# Mutating a minibinder against a bacterial decarboxylase

The starting design was an 85-residue minibinder that rested its first and third helices against a mostly helical surface of 2-oxo-4-hydroxy-4-carboxy-5-ureidoimidazoline decarboxylase from Actinomycetes.

Target: MDLNEFNRLPADDARTALRPCLDVDRWIDGVVEARPYPDAESAVEAARTSANPLSDDEINQAMSHHPRIGEKSKGSGAEAAHSSREQAGLGALGGDVQKRLAAGNAAYEERFDRVFLIRAAGRDPEEILGELNRRMANTAADELAEVGEQLIQIAALRLEGLLV

Starting design: MTEEERKEAVAAAFEALEELKSEKGKDVDAVAEAVVRRARALTDPEERVAFLRAALRFLRGFDFGLKPEEVERLAERFEEVVENQ

This is the structural model for those sequences.
């Protein structure tokens, strides 16, 4: 939808459109309440700053909608379309890279008890593996904060895609 | 084994391997035995298996600064100990 359509949506309809971007009420309300936006860049900037930082409970709630990197989304509609577009930059995963990602994901999930989340758009597979290795050494608290930051980055990209 | 005991064994396994990452010129066999010794300090056989299986997963999923042949030597030793529990 274009920006003018988004700016004119009734609040409940705007909330519905934003939920696939980030399923956190405080973030959604912040983005809705700052309408109207003069341009798409302003809306995307609001998405980066709304509800940032997320609370631990907000991060855990939002994580329920994210597949493992390299896996297809289980959702349908707008969320599934966002997920597919975000992973398009990875290209076809070769056998060695796929094995290294699978091993890294298993180690990460063993250590942190959640799927590995990263903004994949604009990164190649070696960058993703590098980030996975760096984040494995984080404390639980530092890693949760990084997850929250990745969720916000993903939300901003999803809003940008919505307004195209 | 409780979920808490499993998580403690998993955390101890990562800590044991992470400490070895900072050691230069390490003898791989000595490293393997140091990790096995920590596993054997766990009195419950299920916790020892959980510790060593977590260590295997971390060894293969995270870069501890080991050469591939060193990773395989550690893995072989950990697998041997698991099989003999």
């Amino acid at each position: 939808m274009d920006l003018n359509e988004f700016n004119r949506l009734p609040a409940d309809d705007a909330r519905t459109a934003l939920r696939p971007c980030l399923d956190v009420d405080r973030w959604i309300d912040g983005v809705v309440e700052a309408r109207p936006y003069p341009d798409a860049e302003s809306a995307v900037e609001a998405a980066r700053t709304s509800a940032n930082p997320l609370s631990d409970d907000e991060i855990n709630q939002a994580m329920s909608h994210h597949p493992r990197i390299g896996e297809k989304s289980k959702g349908s509609g707008a969320e599934a379309a966002h997920s597919s577009r975000e992973q398009a930059g990875l290209g076809a995963l070769g056998g060695d890279v796929q094995k290294r990602l699978a091993a890294g994901n298993a180690a990460y999930e063993e250590r942190f008890d959640r799927v590995f989340l990263i903004r994949a758009a604009g990164r190649d597979p070696e960058e993703i593996l590098g980030e996975l290795n760096r984040r494995m050494a984080n404390t639980a608290a530092d890693e949760l904060a990084e997850v929250g930051e990745q969720l916000i980055q993903i939300a901003a990209l999803r809003l940008e895609g919505l307004l195209v | 084994m409780t979920e808490e005991e499993r998580k403690e064994a998993v955390a101890a396994a990562f800590e044991a391997l992470e400490e070895l990452k900072s050691e230069k010129g390490k003898d791989v066999d000595a490293v393997a035995e140091a990790v096995v010794r920590r596993a054997r300090a766990l009195t419950d056989p299920e916790e020892r298996v959980a510790f060593l299986r977590a260590a295997l997963r971390f060894l293969r999923g995270f870069d501890f600064g080991l050469k591939p042949e060193e990773v395989e030597r550690l893995a072989e030793r950990f697998e041997e100990v698991v099989e003999n529990q």

On binder helix 1, R6 and K7 formed salt bridges with the target's acidic E110/D113 patch, while V10 and F14 supplied nonpolar contacts. Binder A54, R57 and F58, on helix 3, gathered around target E110, and the following loop reached target N133 and M136.

All structures and outcomes here are computational predictions, not assay results. Each variant was built from, and compared with, the baseline: the best design up to that point.

## F14L and R57Q

Binder F14 lay against target R111 and M136, while binder R57 touched target A106 and paired with E110. With leucine and glutamine in their places, predicted binding was far weaker. No reliable pose emerged. Losing the ring or the salt bridge may have mattered, but their effects could not be separated.

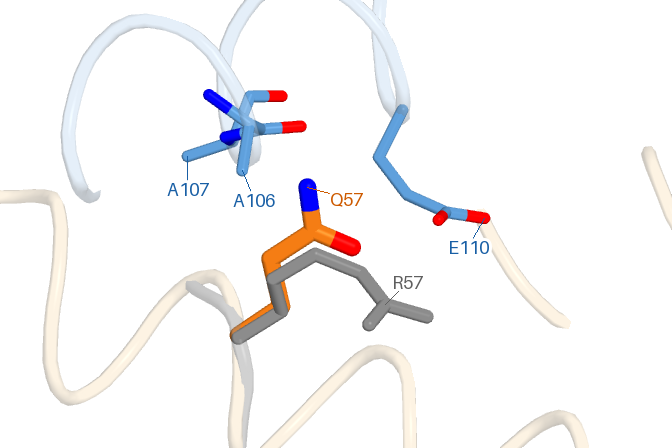
R57Q laid onto the baseline pose, with the old side chain gray, the new one orange, and target A106, A107 and E110 blue. In every panel, a dashed line is a polar contact in that particular model; a bond that most other predictions lack is treated as absent in the text.

## K7E, D27N and F58L

These mutations reversed the charge of K7, a partner of target D113, neutralized D27, a loop residue without steady contacts, and shrank F58, which touched target A107, E110, R111 and M136. The variant came out far behind in the prediction. Its placement was uncertain, plausibly reflecting charge repulsion or reduced packing.

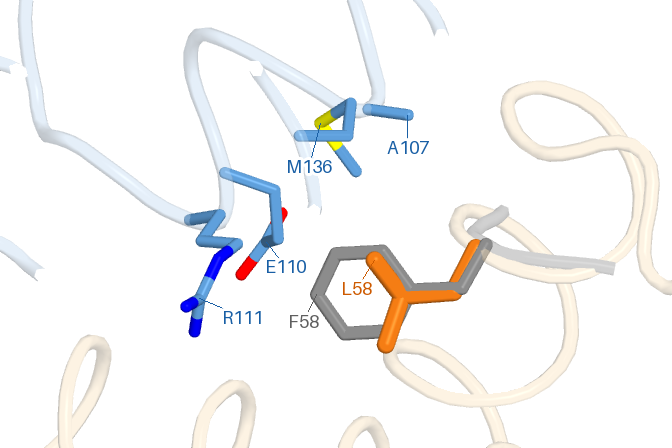
F58L overlaid on the baseline pose near target A107, E110, R111 and M136.

## F14W and R57I

Tryptophan replaced F14 beside target R111 and M136, and isoleucine replaced R57 beside target A106 and E110. The pair was predicted to be tolerated, about level with the baseline, and was not kept. The pose, however, was different: binder W14 met target P20, and binder I57 met target D13, T16 and A17. The tie therefore said little about the original site.

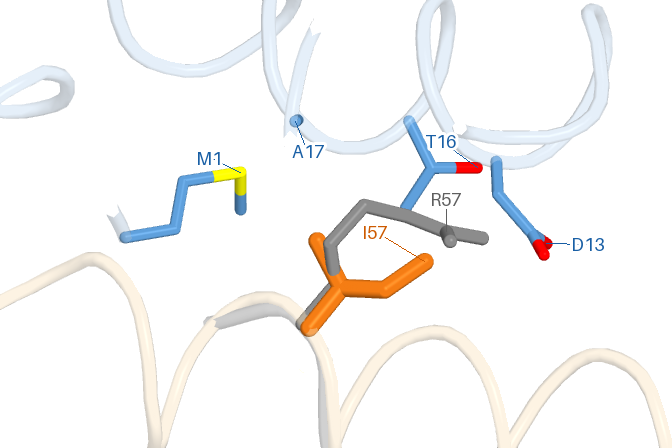
R57I near target D13, T16 and A17, with the old binder laid onto the new pose.

## R57L and R60E

Two helix 3 arginines changed: R57, paired with target E110, and R60, which grazed target A103. The modelled interaction got stronger, and this variant became the baseline. Binder L57 rested on target E110, and binder E60 settled against target A103. The salt bridge at position 57 was evidently dispensable here. Better packing or less positive charge could explain the gain.

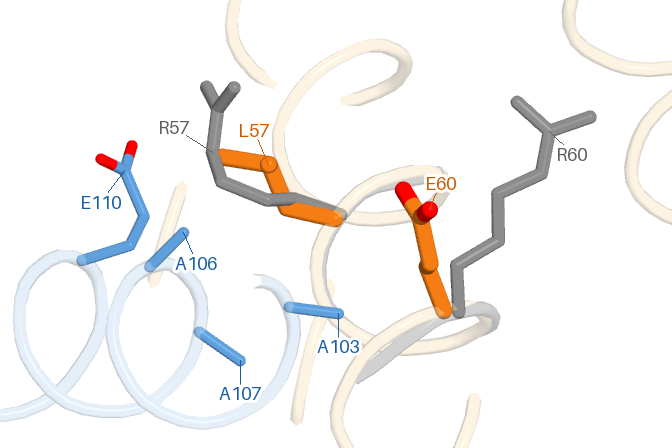
R57L and R60E beside target A103, A106, A107 and E110.

## F14Y and G61A

Binder F14, against target R111 and M136, gained a hydroxyl. G61 on helix 3, which brushed target A103, G104 and A107, gained a methyl. Together they were predicted to be very damaging. The binder found no convincing position, perhaps because one or both additions crowded the interface.

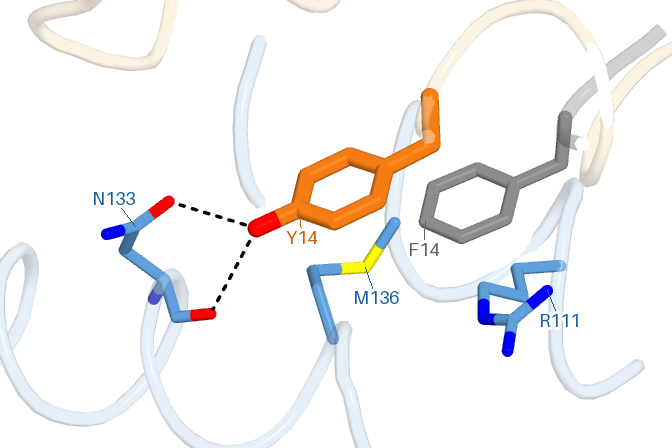
F14Y beside target R111, N133 and M136.

## G61A

Alanine next replaced the same binder glycine, close to target A103, G104 and A107, with no other mutation. Predicted binding was much weaker. Binder A61 touched target A103 and helix 1 gained contacts, but binder F14 lost target R111, and binder F58 lost target E110 and R111. The methyl may have nudged the helices apart at the expense of aromatic packing.

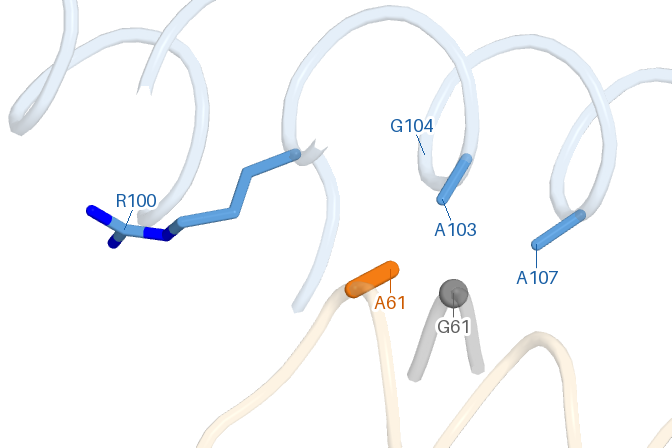
G61A facing target R100, A103, G104 and A107.

## R6P, L57G and F58Y

Binder R6, L57 and F58 all contacted target E110, with the arginine also bridging to target D113. Their replacement was expected to hurt badly. No dependable pose was found. Proline and glycine both tend to destabilize helices, and a tyrosine hydroxyl is costly to bury, so any of the three could have contributed.

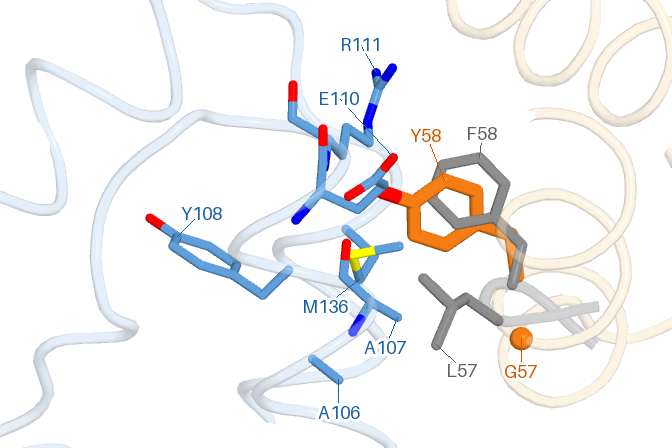
F58Y and L57G overlaid on the baseline pose near target A106, A107, E110, R111 and M136.

## E3R, A11Q and G61A

On helix 1, E3 sat near the like-charged target D113, and A11 had no steady partner. Binder G61 still skimmed target A103, G104 and A107. This combination came out ahead in the prediction, and all three mutations were carried forward.

In a shifted pose, binder R3 formed a salt bridge with target D113, binder Q11 hydrogen-bonded to target R111, and binder A61 touched target A103. Binder K7 and V10 also reached target R111, while the aromatic contacts lost with G61A alone were lost again. Turning repulsion into attraction and adding a hydrogen bond probably compensated, showing how a mutation unfavorable alone can belong to a favorable set.

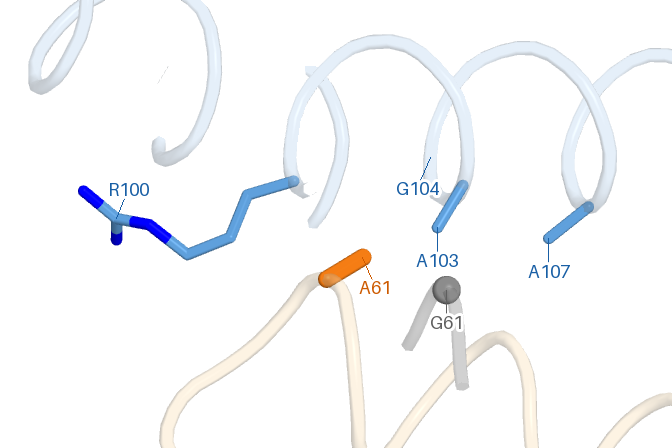
G61A among target R100, A103, G104 and A107.

## K7M, A9I and F14Y

Binder K7 now engaged target R111 and D113, binder A9 lacked a steady contact, and binder F14 lay on target M136 and A137. Mutating all three made the modelled interaction far weaker. The pose was unresolved. A lost salt bridge or a hydroxyl beside nonpolar residues might have been responsible.

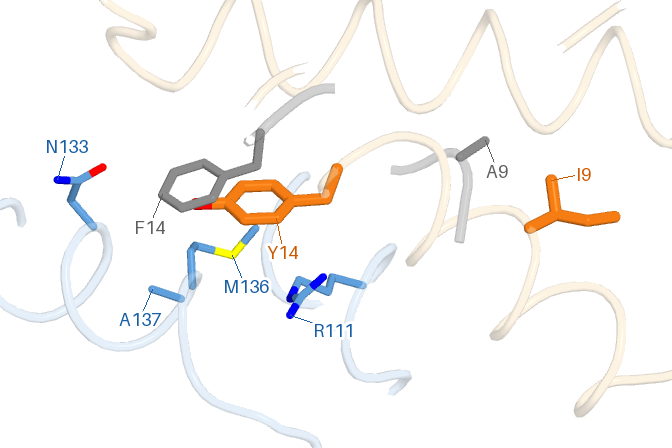
F14Y and A9I with target R111, N133, M136 and A137.

## Q11R

Binder Q11, which touched and hydrogen-bonded to target R111, became arginine. The mutation was predicted to be advantageous and joined the baseline. Binder R11 still lay against target R111, without the hydrogen bond. Arginines can stack despite their like charges, but the contacts did not explain the gain.

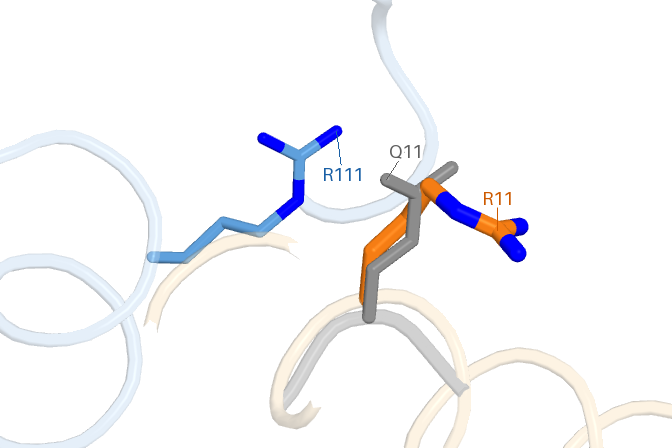
Q11R next to target R111.

## R3E and V10I

Binder R3, paired with target D113, reverted to glutamate, and binder V10, against target E110 and R111, grew to isoleucine. The variant fell far behind in the prediction. It could not be placed reliably. Renewed repulsion was a likely cause, though crowding by isoleucine remained possible.

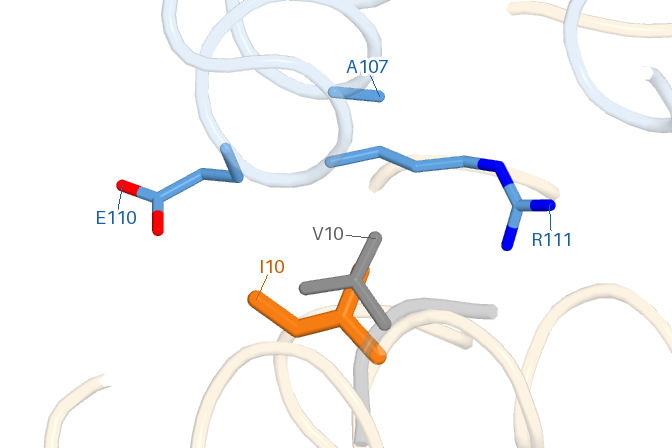
V10I near target A107, E110 and R111.

## E60D and A61E

Binder E60 and A61 both touched target A103, and the alanine also made a backbone hydrogen bond with target R100. Shortening the first and enlarging the second was expected to hurt severely. No clear pose remained. Glutamate was probably too bulky and polar for a space previously occupied by glycine or alanine.

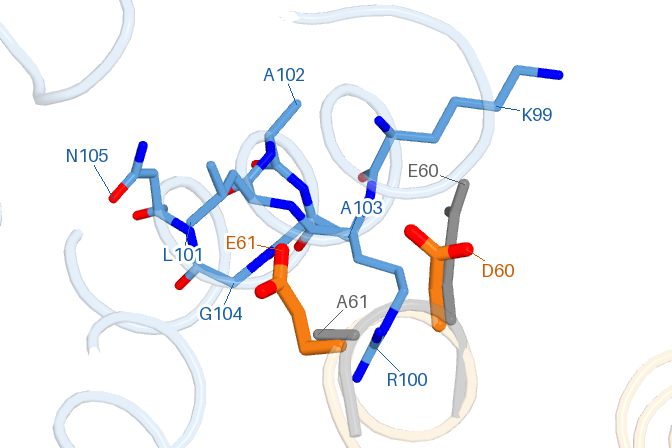
E60D and A61E overlaid on the baseline pose along target K99 to N105.

## R6H and K21H

Histidine replaced two helix 1 residues: R6, which bridged target E110 and D113 and hydrogen-bonded to the former's backbone, and K21, which hydrogen-bonded to target N133. Predicted binding was far weaker, and the arrangement was uncertain. Shorter and mostly neutral, histidine presumably could not sustain the same links.

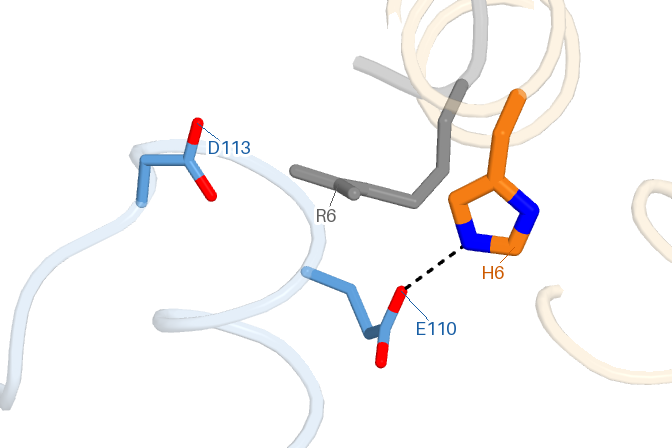
R6H beside target E110 and D113.

## F58G

This mutation removed the binder ring lying on target A107 and M136. It was predicted to be highly damaging. Binder G58 made no lasting contact, and binder F14 gained target A107 while losing A137. The ring apparently supplied packing that its neighbor could not replace, although glycine may also have loosened helix 3.

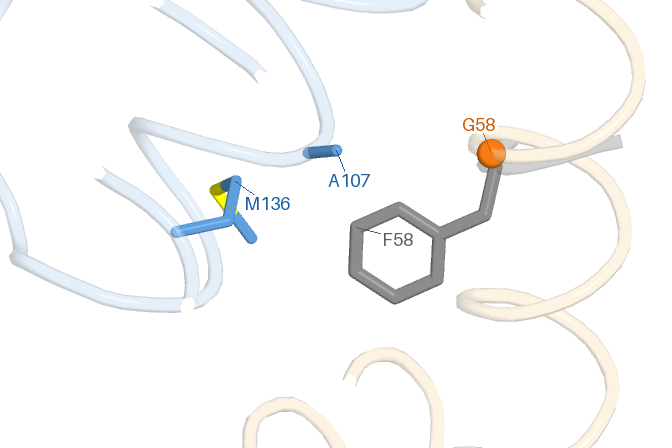
F58G facing target A107 and M136.

## K7Q and L57V

Binder K7 met target R111 and D113, while binder L57 by now covered target A103, A106 and A107. With glutamine and valine, the modelled interaction got much weaker. No trustworthy pose resulted, possibly because glutamine lacks the charge for a salt bridge and valine lacks leucine's reach.

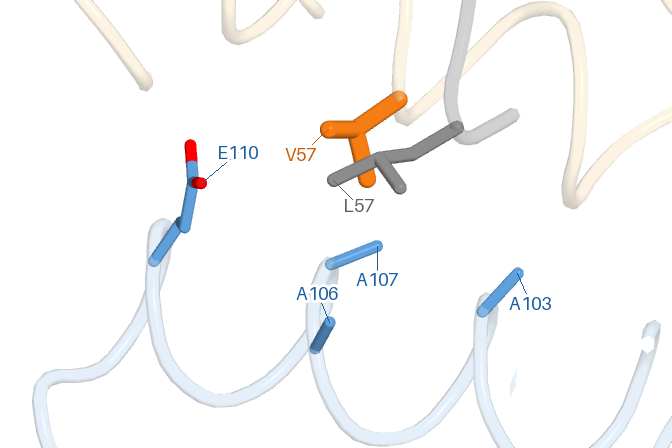
L57V near target A103, A106, A107 and E110.

## R3E, R6H and L57R

Binder R3 and R6 engaged the target's acidic patch, and binder L57 its alanines. Replacing them put the variant far behind in the prediction, with no settled pose. The likely problem was mismatched chemistry: positive charge was removed near acids and added against a nonpolar surface.

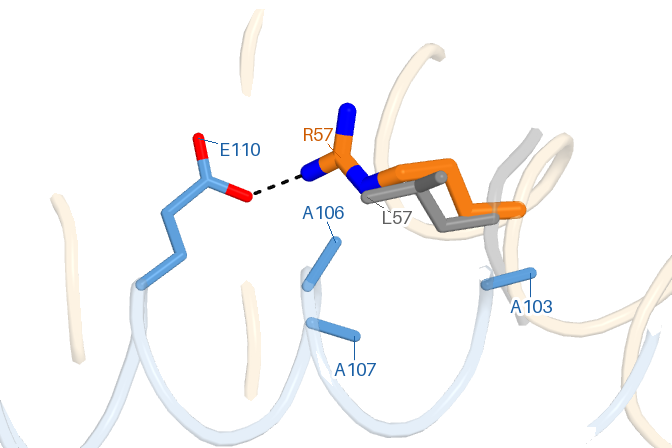
L57R beside target A103, A106, A107 and E110.

## E60Q and F62D

Binder E60, against target A103, lost its charge, while loop residue F62, against target L132, N133 and M136, became aspartate. Predicted binding was much weaker. The binder's position was ill defined. Trading a ring for a charge beside hydrophobic residues seemed the likelier cause, though neither mutation was tested alone.

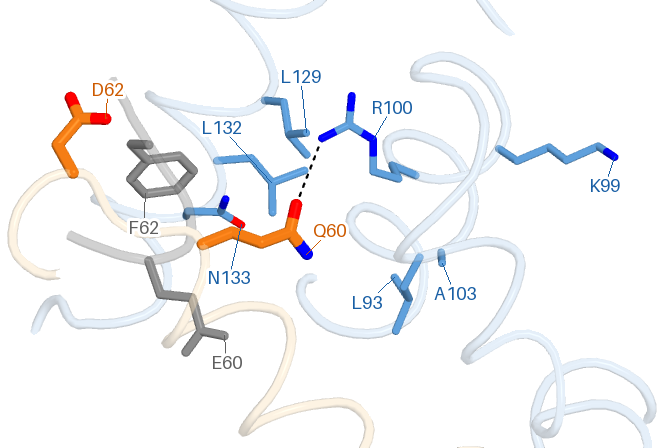
E60Q and F62D with target residues including R100, A103, L132 and N133.

## The final design and what the target favors

The best design was the Q11R variant, which differed from the start by E3R, A11R, R57L, R60E and G61A. It came out far ahead of the starting design in the prediction, with a confidently modelled interface.

Final design: MTREERKEAVRAAFEALEELKSEKGKDVDAVAEAVVRRARALTDPEERVAFLRAALLFLEAFDFGLKPEEVERLAERFEEVVENQ

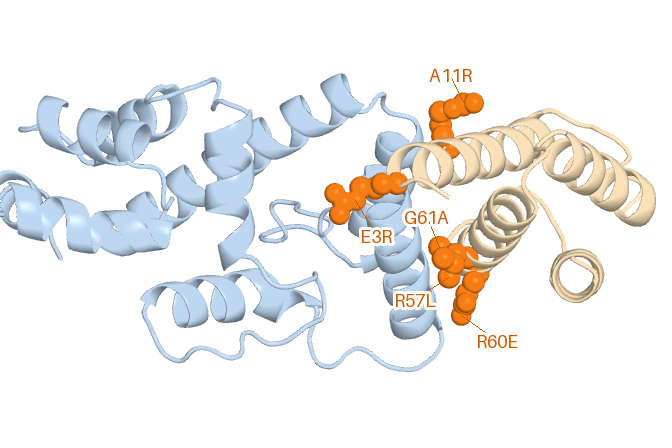
The final complex, with the target pale blue, the binder pale orange and the mutated side chains as orange spheres.

The predictions favor long, positive side chains at binder positions 3, 6 and 7, facing the target's E110/D113 patch. Further along helix 1, V10 and R11 meet target R111, with arginine preferred to glutamine at 11, and binder K21 hydrogen-bonds to target N133.

They also favor nonpolar packing: phenylalanines at binder positions 14, 58 and 62 around target M136, and leucine at 57 over target A103, A106 and A107. Binder E60 and a small residue at 61 fit beside target A103, although alanine was favored only alongside the helix 1 mutations.

The predictions argue against acids facing target D113, smaller or more polar replacements for the phenylalanines, bulk at binder position 61, and new helix breakers. Most of these cautions rest on combined mutations, with the value of binder F58 the most directly supported.